Substitutions in a nanobody directed at a CopY family regulator

The target was a CopY family transcriptional regulator from Bacillota.

Target sequence: MKRLPDAEFEIMKAVWKSQPPVSTNEIIAMLDSDKHWKPQTVLTLLVRLIERDFLTSEKVGRERTYTPLITEEMYLQSETEQFLGKHYNNSLVGLVNTLYKGGDISDEDIDDLKDWLSKRE

Starting nanobody (VHH) sequence: QVQLQESGGGLVQPGGSLRLSCAASGFTSSILAQRWYRQAPGEEREFVAFIVVSDGYTNYADSVKGRFTISRDNGKNTLYLQMNSLKPEDTAVYFCVAHVFGQPDSWGQGTQVTVSS

Structure prediction before any mutation:
């Protein structure tokens, strides 16, 4: 599946945190007001998300509601796999090393990883 | 491509029960969600029930809530509709529909359900 543009990802995060089905107004109310989301923009992005198979919609009475078809877990797994393949030639150690050298993970995180690996046997 | 084949329709008395099946074949791993629709003579198609494959979320039309149950056996790629407490207004052709990633929806041919005293 393709990577979502940032604005579409923000809408999907709001949808994934909600209980489906979600109305357009409920989605707008859940978006960060500090970003000043225009309702017209949200409607346009919802149409794009339906075209990408992330959402389906149904009209219930006079309101249109949305249900996610792709879970956040499914999306993040696909994104992680593509990122690792594209930027690290599928080298998990390469990714971990970059994060460690950048100060993004600690020696404790490395120890937790070692423990996790030993339990998989 | 996904192909759908419904079965299990028939004639039943009011208050009775019936279970519809919809077998999917082809690229079934591309199915994201499935629906049941129905259409009575001279009427438009009406949504009945919906299931999301990934997490099992379900939703129903108000007219069937509490009486109908949608389910899916992911291992057999088979969608079901358990219909209880059937009423004459449930009489219709029932269609199985699949939402397929990156493709238009796939529709079955339909199966007739008749509820008659």
């Amino acid at each position: 599946m393709k990577r979502l543009p940032d604005a579409e990802f923000e809408i999907m995060k709001a949808v994934w945190k909600s209980q489906p089905p979600v109305s357009t107004n409920e989605i707008i109310a859940m978006l960060d007001s500090d970003k000043h989301w225009k309702p017209q923009t949200v409607l346009t992005l919802l149409v794009r998300l339906i075209e990408r198979d992330f959402l389906t919609s149904e009209k219930v009475g006079r309101e249109r509601t949305y249900t996610p078809l792709i879970t956040e877990e499914m999306y993040l797994q696909s994104e992680t796999e593509q990122f690792l393949g594209k930027h690290y030639n599928n080298s998990l150690v390469g990714l971990v090393n970059t994060l460690y050298k950048g100060g993004d993970i600690s020696d404790e995180d490395i120890d937790d990883l070692k423990d996790w690996l030993s339990k998989r046997e | 491509q996904v192909q759908l084949q419904e079965s299990g329709g028939g004639l039943v008395q009011p208050g009775g029960s019936l279970r519809l099946s919809c077998a999917a074949s082809g690229f079934t791993s591309s199915i994201l969600a499935q629906r049941w629709y129905r259409q009575a003579p001279g009427e438009e198609r009406e949504f009945v029930a919906f299931i999301v494959v990934s997490d099992g979320y379900t939703n129903y039309a108000d007219s069937v809530k509490g009486r109908f149950t949608i389910s899916r056996d992911n291992g057999k790629n088979t969608l079901y509709l358990q219909m209880n407490s059937l009423k004459p207004e449930d009489t219709a052709v029932y269609f199985c529909v699949a939402h397929v990633f990156g493709q238009p929806d796939s529709w079955g041919q339909g199966t007739q359900v008749t509820v008659s005293s």

All structures and outcomes here were computed predictions, and none was checked by experiment.

1. Relative to the starting design, p.Ala33Glu made the nanobody a poorer predicted binder. Ala33, in the binder's CDR1 loop, had only grazed target Leu69. With glutamate there, the complex could not be modelled reliably, so no new contacts were available to explain the loss. The longer, charged side chain may have been hard to accommodate in this setting. The starting sequence remained the working design.

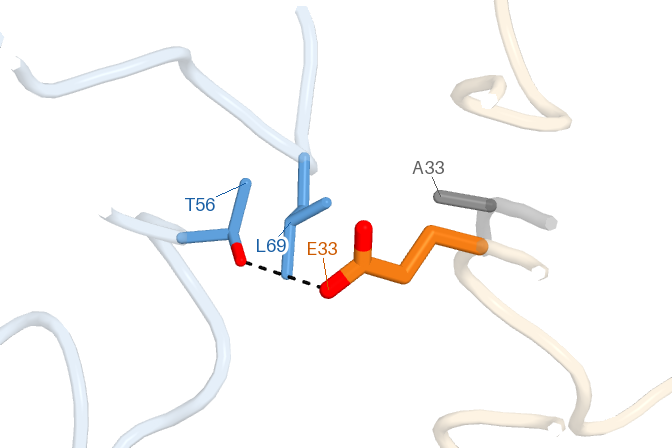
The p.Ala33Glu site, with the old side chain in gray, the new one in orange, and target residues Thr56 and Leu69 in blue. These views use one predicted model apiece and draw its polar contacts as dashes; some don't hold up in repeat predictions, and the text doesn't count them.

2. The substitution p.Ser54Lys gave a worse predicted binder. In CDR2, Ser54 had brushed target Leu69, Thr71 and Met74. Lysine packed against Met74, while binder Phe47 gained contact with target Glu58 and binder Phe50 with target Leu69. These gains did not explain the decline, which perhaps reflected the cost of placing a long, charged side chain beside a largely nonpolar patch. Serine was kept.

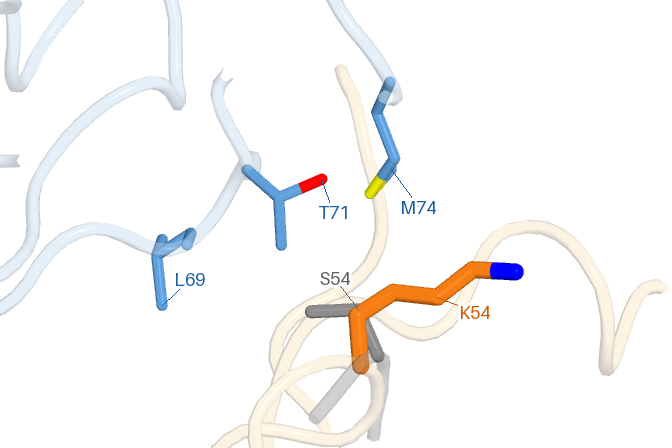
The p.Ser54Lys site with target Leu69, Thr71 and Met74.

3. The p.His99Ala mutant was set against the working design, and its predicted binding was far inferior. His99, in CDR3, had hydrogen-bonded to target Asp53 and rested against target Leu69. Alanine's methyl group can neither form that bond nor fill the space of a ring, which probably explains why no dependable binding arrangement emerged. Histidine stayed.

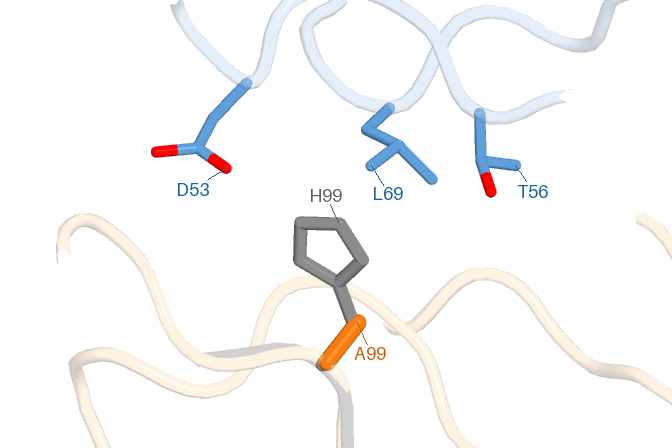
The p.His99Ala mutant laid onto the working design's pose, with target Asp53, Thr56 and Leu69.

4. For predicted binding, p.Tyr57Asp was detrimental. Tyr57, in CDR2, had packed against target Pro20 and Thr67 and hydrogen-bonded to the Pro20 backbone. Aspartate made no lasting contact, presumably being too short and polar to cover that surface. Target Glu58 gained a hydrogen bond from binder Tyr37 and packing from binder Phe47, but these did not compensate, and the mutant was dropped.

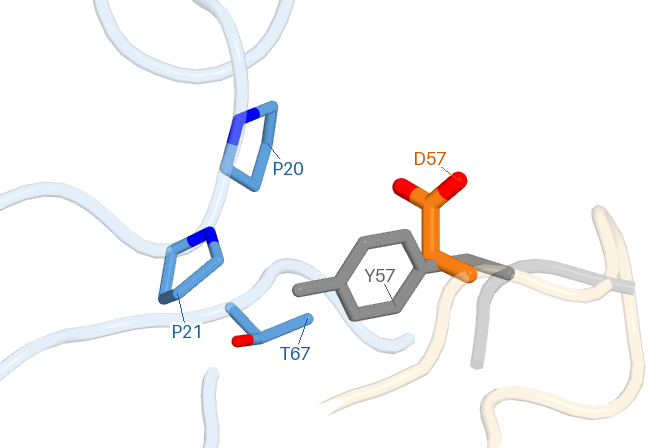
The p.Tyr57Asp site with target Pro20, Pro21 and Thr67.

5. The p.Arg35Gln change seemed to hurt modelled binding badly. Arg35, in CDR1, had formed a hydrogen bond to target Thr56 and a salt bridge with target Glu58. The mutant could not be placed on the target with any certainty. Glutamine can still hydrogen-bond, so the result suggested that arginine's charge or reach mattered. Arginine was retained.

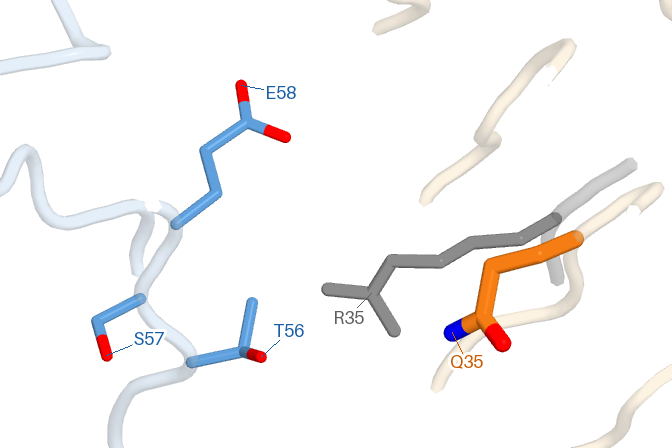
The p.Arg35Gln site with target Thr56, Ser57 and Glu58.

6. The p.Arg35Leu mutant was predicted to associate with the target far less readily than the working design. Leucine offers neither a hydrogen bond to target Thr56 nor a charge to pair with target Glu58, and again no trustworthy complex emerged. With both a polar and a nonpolar replacement faring badly, the long, positive side chain looked important, and it stayed.

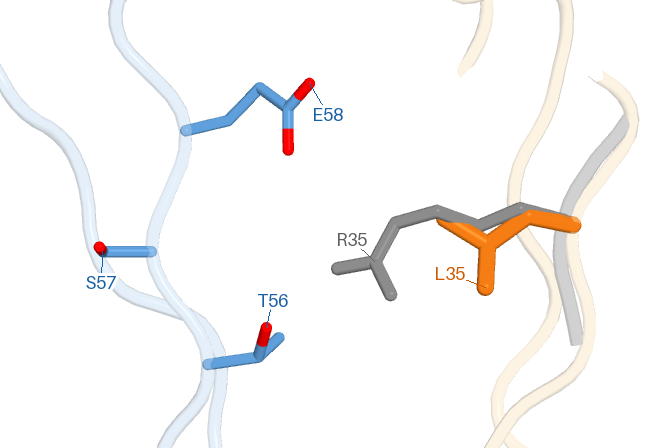
The p.Arg35Leu mutant laid onto the working design's pose, with target Thr56, Ser57 and Glu58.

7. Relative to the working design, p.Phe50Asp made the nanobody a much poorer predicted binder. The ring of Phe50, in CDR2, had lain against target Thr56 and Thr67, both in strands. With aspartate, the binder's placement became uncertain. The likely costs were the loss of a broad packing surface and the burial of a charge in its place. Phenylalanine was kept.

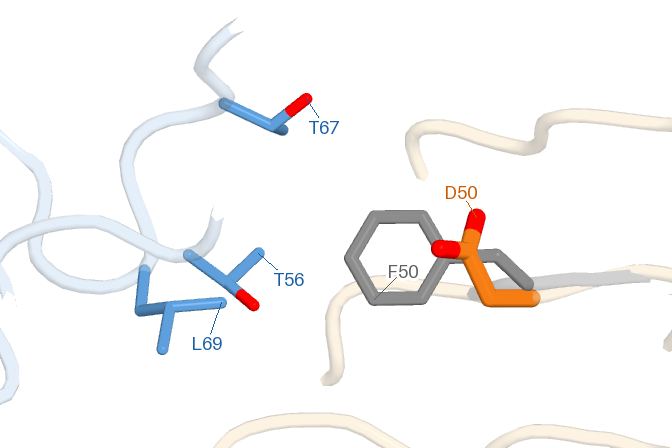
The p.Phe50Asp mutant laid onto the working design's pose, with target Thr56, Thr67 and Leu69.

8. The substitution p.Ser54Ala gave a better predicted binder. Where serine had only skimmed target Leu69, Thr71 and Met74, alanine packed against Met74, a helix residue. Lysine had reached the same methionine and fared worse, so the contact alone was insufficient. The patch appeared to suit a small, nonpolar side chain with no polar group to strip of water. This mutant became the working design.

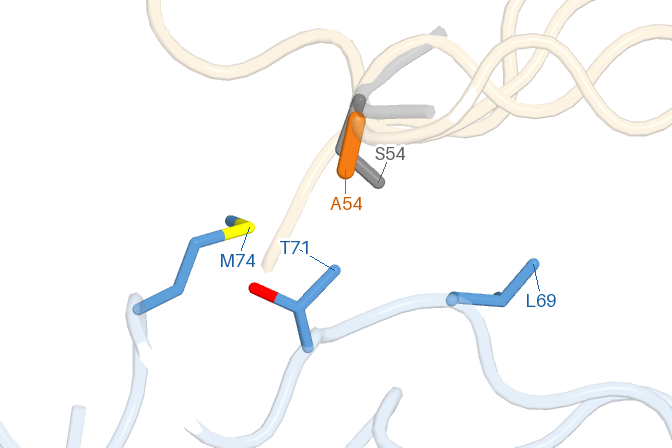
The p.Ser54Ala site with target Leu69, Thr71 and Met74.

9. When p.Leu32Ile was compared with the new working design, its computed binding was far inferior. Leu32, in CDR1, had nestled against target Asp53, Leu69 and Ile70, whereas the mutant had no well-defined position on the target. Isoleucine matches leucine in size and is similarly hydrophobic, but branches closer to the backbone, so shape was the likely problem. Leucine stayed.

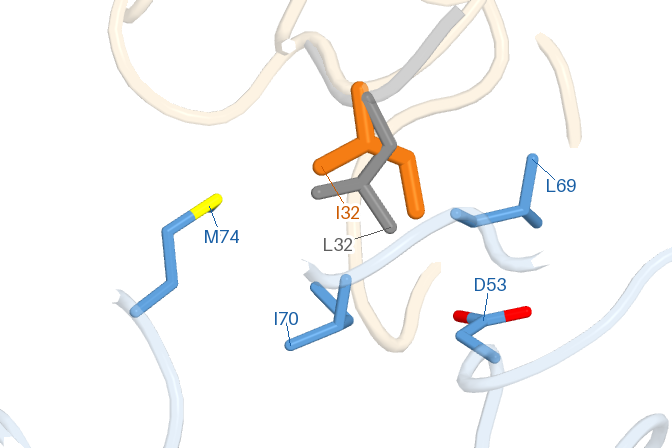
The p.Leu32Ile site with target Asp53, Leu69, Ile70 and Met74.

10. For predicted binding, p.Leu32Asn was severely detrimental. Asparagine branches at the same point as leucine, but its polar amide is a poor partner for target Leu69 and Ile70, and no reliable complex was obtained. Together, the two replacements suggested that this position needed both leucine's shape and its nonpolar character. The working design was unchanged.

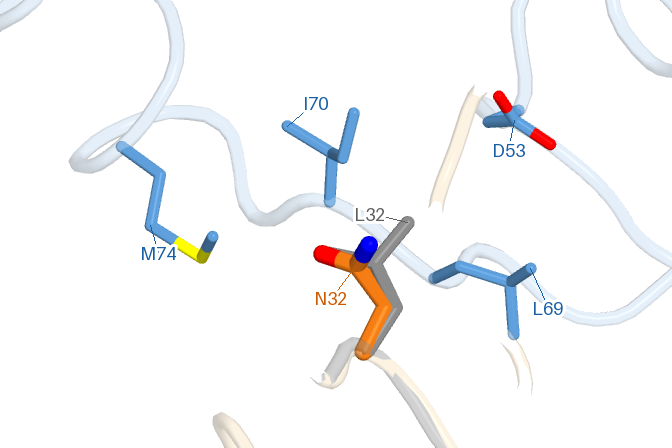
The p.Leu32Asn mutant laid onto the working design's pose, with target Asp53, Leu69, Ile70 and Met74.

11. The p.Tyr57Ile change seemed to help modelled binding. In the working design, tyrosine packed against target Pro20 and Thr67 without its earlier hydrogen bond, and isoleucine kept both partners. Elsewhere, binder Phe47, Asp55 and Asn59 gained packing against target Glu58, Thr71 and Pro21, respectively. A more compact hydrophobic side chain may have let its neighbours settle closer. The substitution was carried forward alongside Ala54.

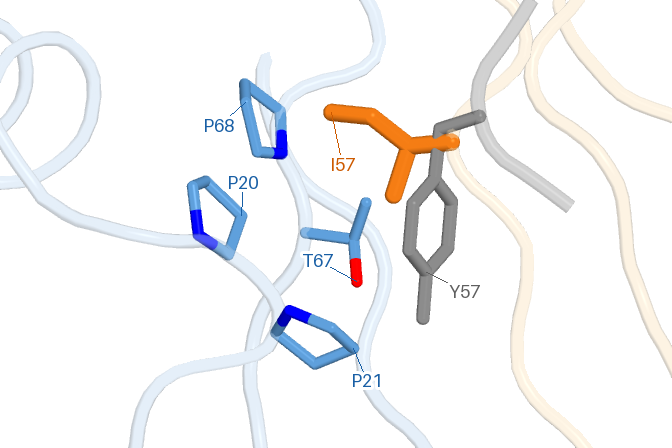
The p.Tyr57Ile site with target Pro20, Pro21, Thr67 and Pro68.

12. The p.Asp55Asn mutant was predicted to associate about as readily as the working design. This CDR2 position traded packing against target Thr71 for a hydrogen bond to the backbone of target Pro68. Binder Arg35 also gained a hydrogen bond to the backbone of target Ser57, and binder Phe50 met target Glu58. The added contacts brought no clear advantage, perhaps because new hydrogen bonds merely replaced bonds to water. Aspartate was retained.

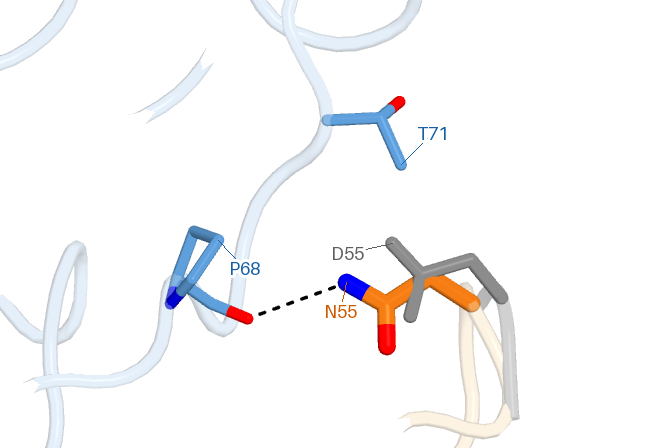
The p.Asp55Asn site with target Pro68 and Thr71.

13. Relative to the working design, p.Phe50Trp made the nanobody a far poorer predicted binder. Phenylalanine had packed against target Thr67, and tryptophan touched both that residue and target Thr56. However, binder Phe47 lost contact with target Glu58, and binder Asn59 with target Pro21. The larger ring may have propped the surfaces apart, and the mutant was set aside.

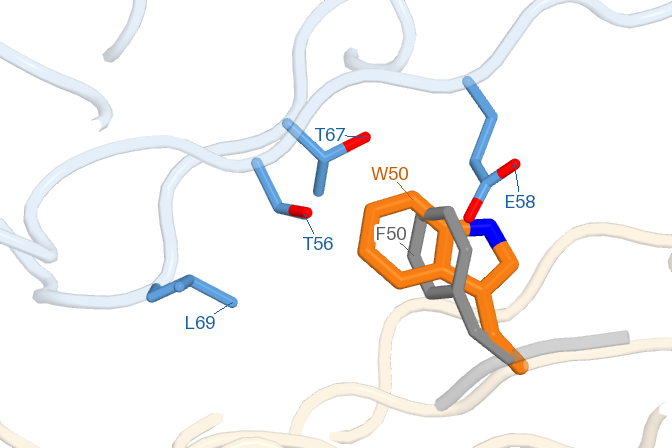
The p.Phe50Trp site with target Thr56, Glu58, Thr67 and Leu69.

14. The substitution p.Ile57Met gave a worse predicted binder. Both side chains lay against target Pro20 and Thr67, so the contacts did not explain the difference. One possibility is that flexible methionine gave up more freedom on binding than the stiffer, branched isoleucine. Isoleucine stayed.

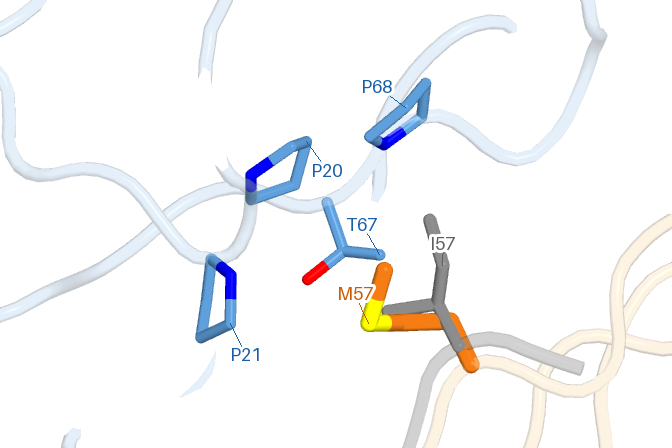
The p.Ile57Met site with target Pro20, Pro21, Thr67 and Pro68.

15. The p.Ala33Glu substitution was made again, now in the working design carrying p.Ser54Ala + p.Tyr57Ile, and its predicted binding was superior. Alanine had scarcely reached target Leu69, whereas glutamate hydrogen-bonded to target Thr56 and packed against both residues. Binder Arg35 gained a hydrogen bond to the backbone of target Ser57 and binder Phe50 regained target Thr56, although binder His99 lost its packing against Leu69. The same substitution had hurt in mutant 1, so the two CDR2 changes may have seated the binder in a way that accommodated glutamate. Their separate roles in this reversal were not tested. This mutant became the working design.

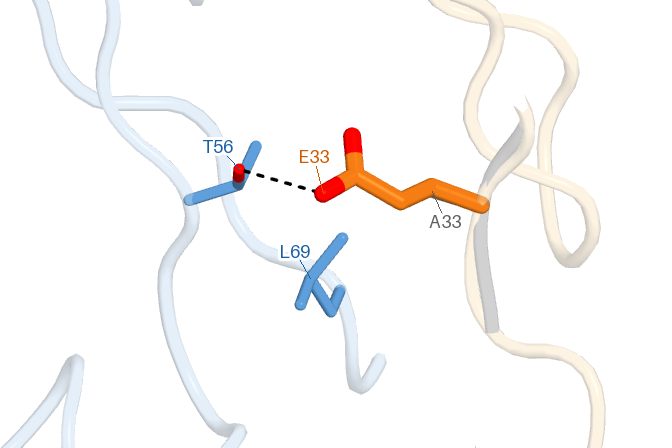
The p.Ala33Glu site in mutant 15, with target Thr56 and Leu69.

16. For predicted binding, p.Phe50Thr was detrimental. Phenylalanine had covered target Thr56 and Thr67, but threonine held no persistent contact, and a new hydrogen bond from binder Asn59 to target Thr65 did not make up the loss. Since aspartate and tryptophan had also fared worse, the site appeared to suit a nonpolar side chain of phenylalanine's size. Phenylalanine was kept.

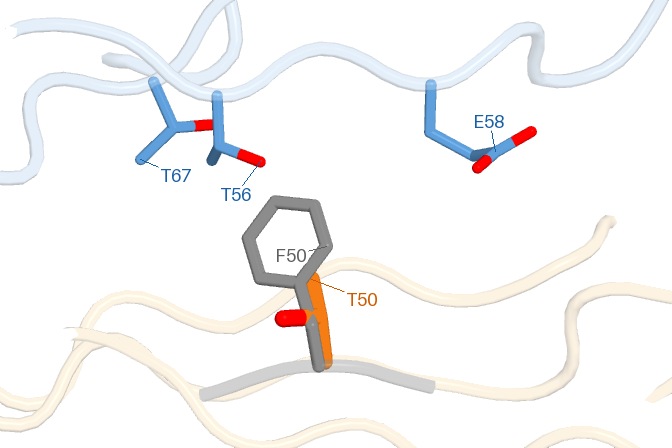
The p.Phe50Thr site with target Thr56, Glu58 and Thr67.

The best design overall was mutant 15, carrying p.Ala33Glu + p.Ser54Ala + p.Tyr57Ile. It was predicted to bind far better than the starting nanobody, and its interface was modelled with moderate confidence.

Final sequence: QVQLQESGGGLVQPGGSLRLSCAASGFTSSILEQRWYRQAPGEEREFVAFIVVADGITNYADSVKGRFTISRDNGKNTLYLQMNSLKPEDTAVYFCVAHVFGQPDSWGQGTQVTVSS

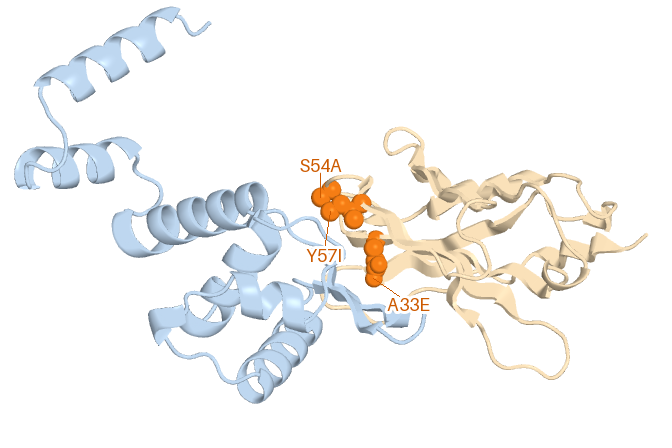
The whole final complex, with the target in pale blue, the binder in pale orange, and the side chains that differ from the start as orange spheres.

The predictions favored a binder that kept two polar anchors: a long, positive Arg35 facing target Thr56, Ser57 and Glu58, and a hydrogen-bonding His99 facing target Asp53. They also favored closely fitted hydrophobic side chains, with binder Leu32 against target Asp53 and Leu69, and binder Phe50 across target Thr56 and Thr67. Binder Phe47, Val52, Asn59, Phe101 and Gly102 also contacted the target but were never varied.

The predicted gains came from a small, nonpolar residue at binder position 54, a compact, branched hydrophobic one at 57 against target Pro20 and Thr67, and, with those in place, glutamate at 33 reaching target Thr56. The predictions argued against removing either anchor, changing the branching or polarity of Leu32, or making Phe50 larger or smaller and polar. They likewise disfavored lysine at 54, aspartate or methionine at 57, and glutamate at 33 on its own.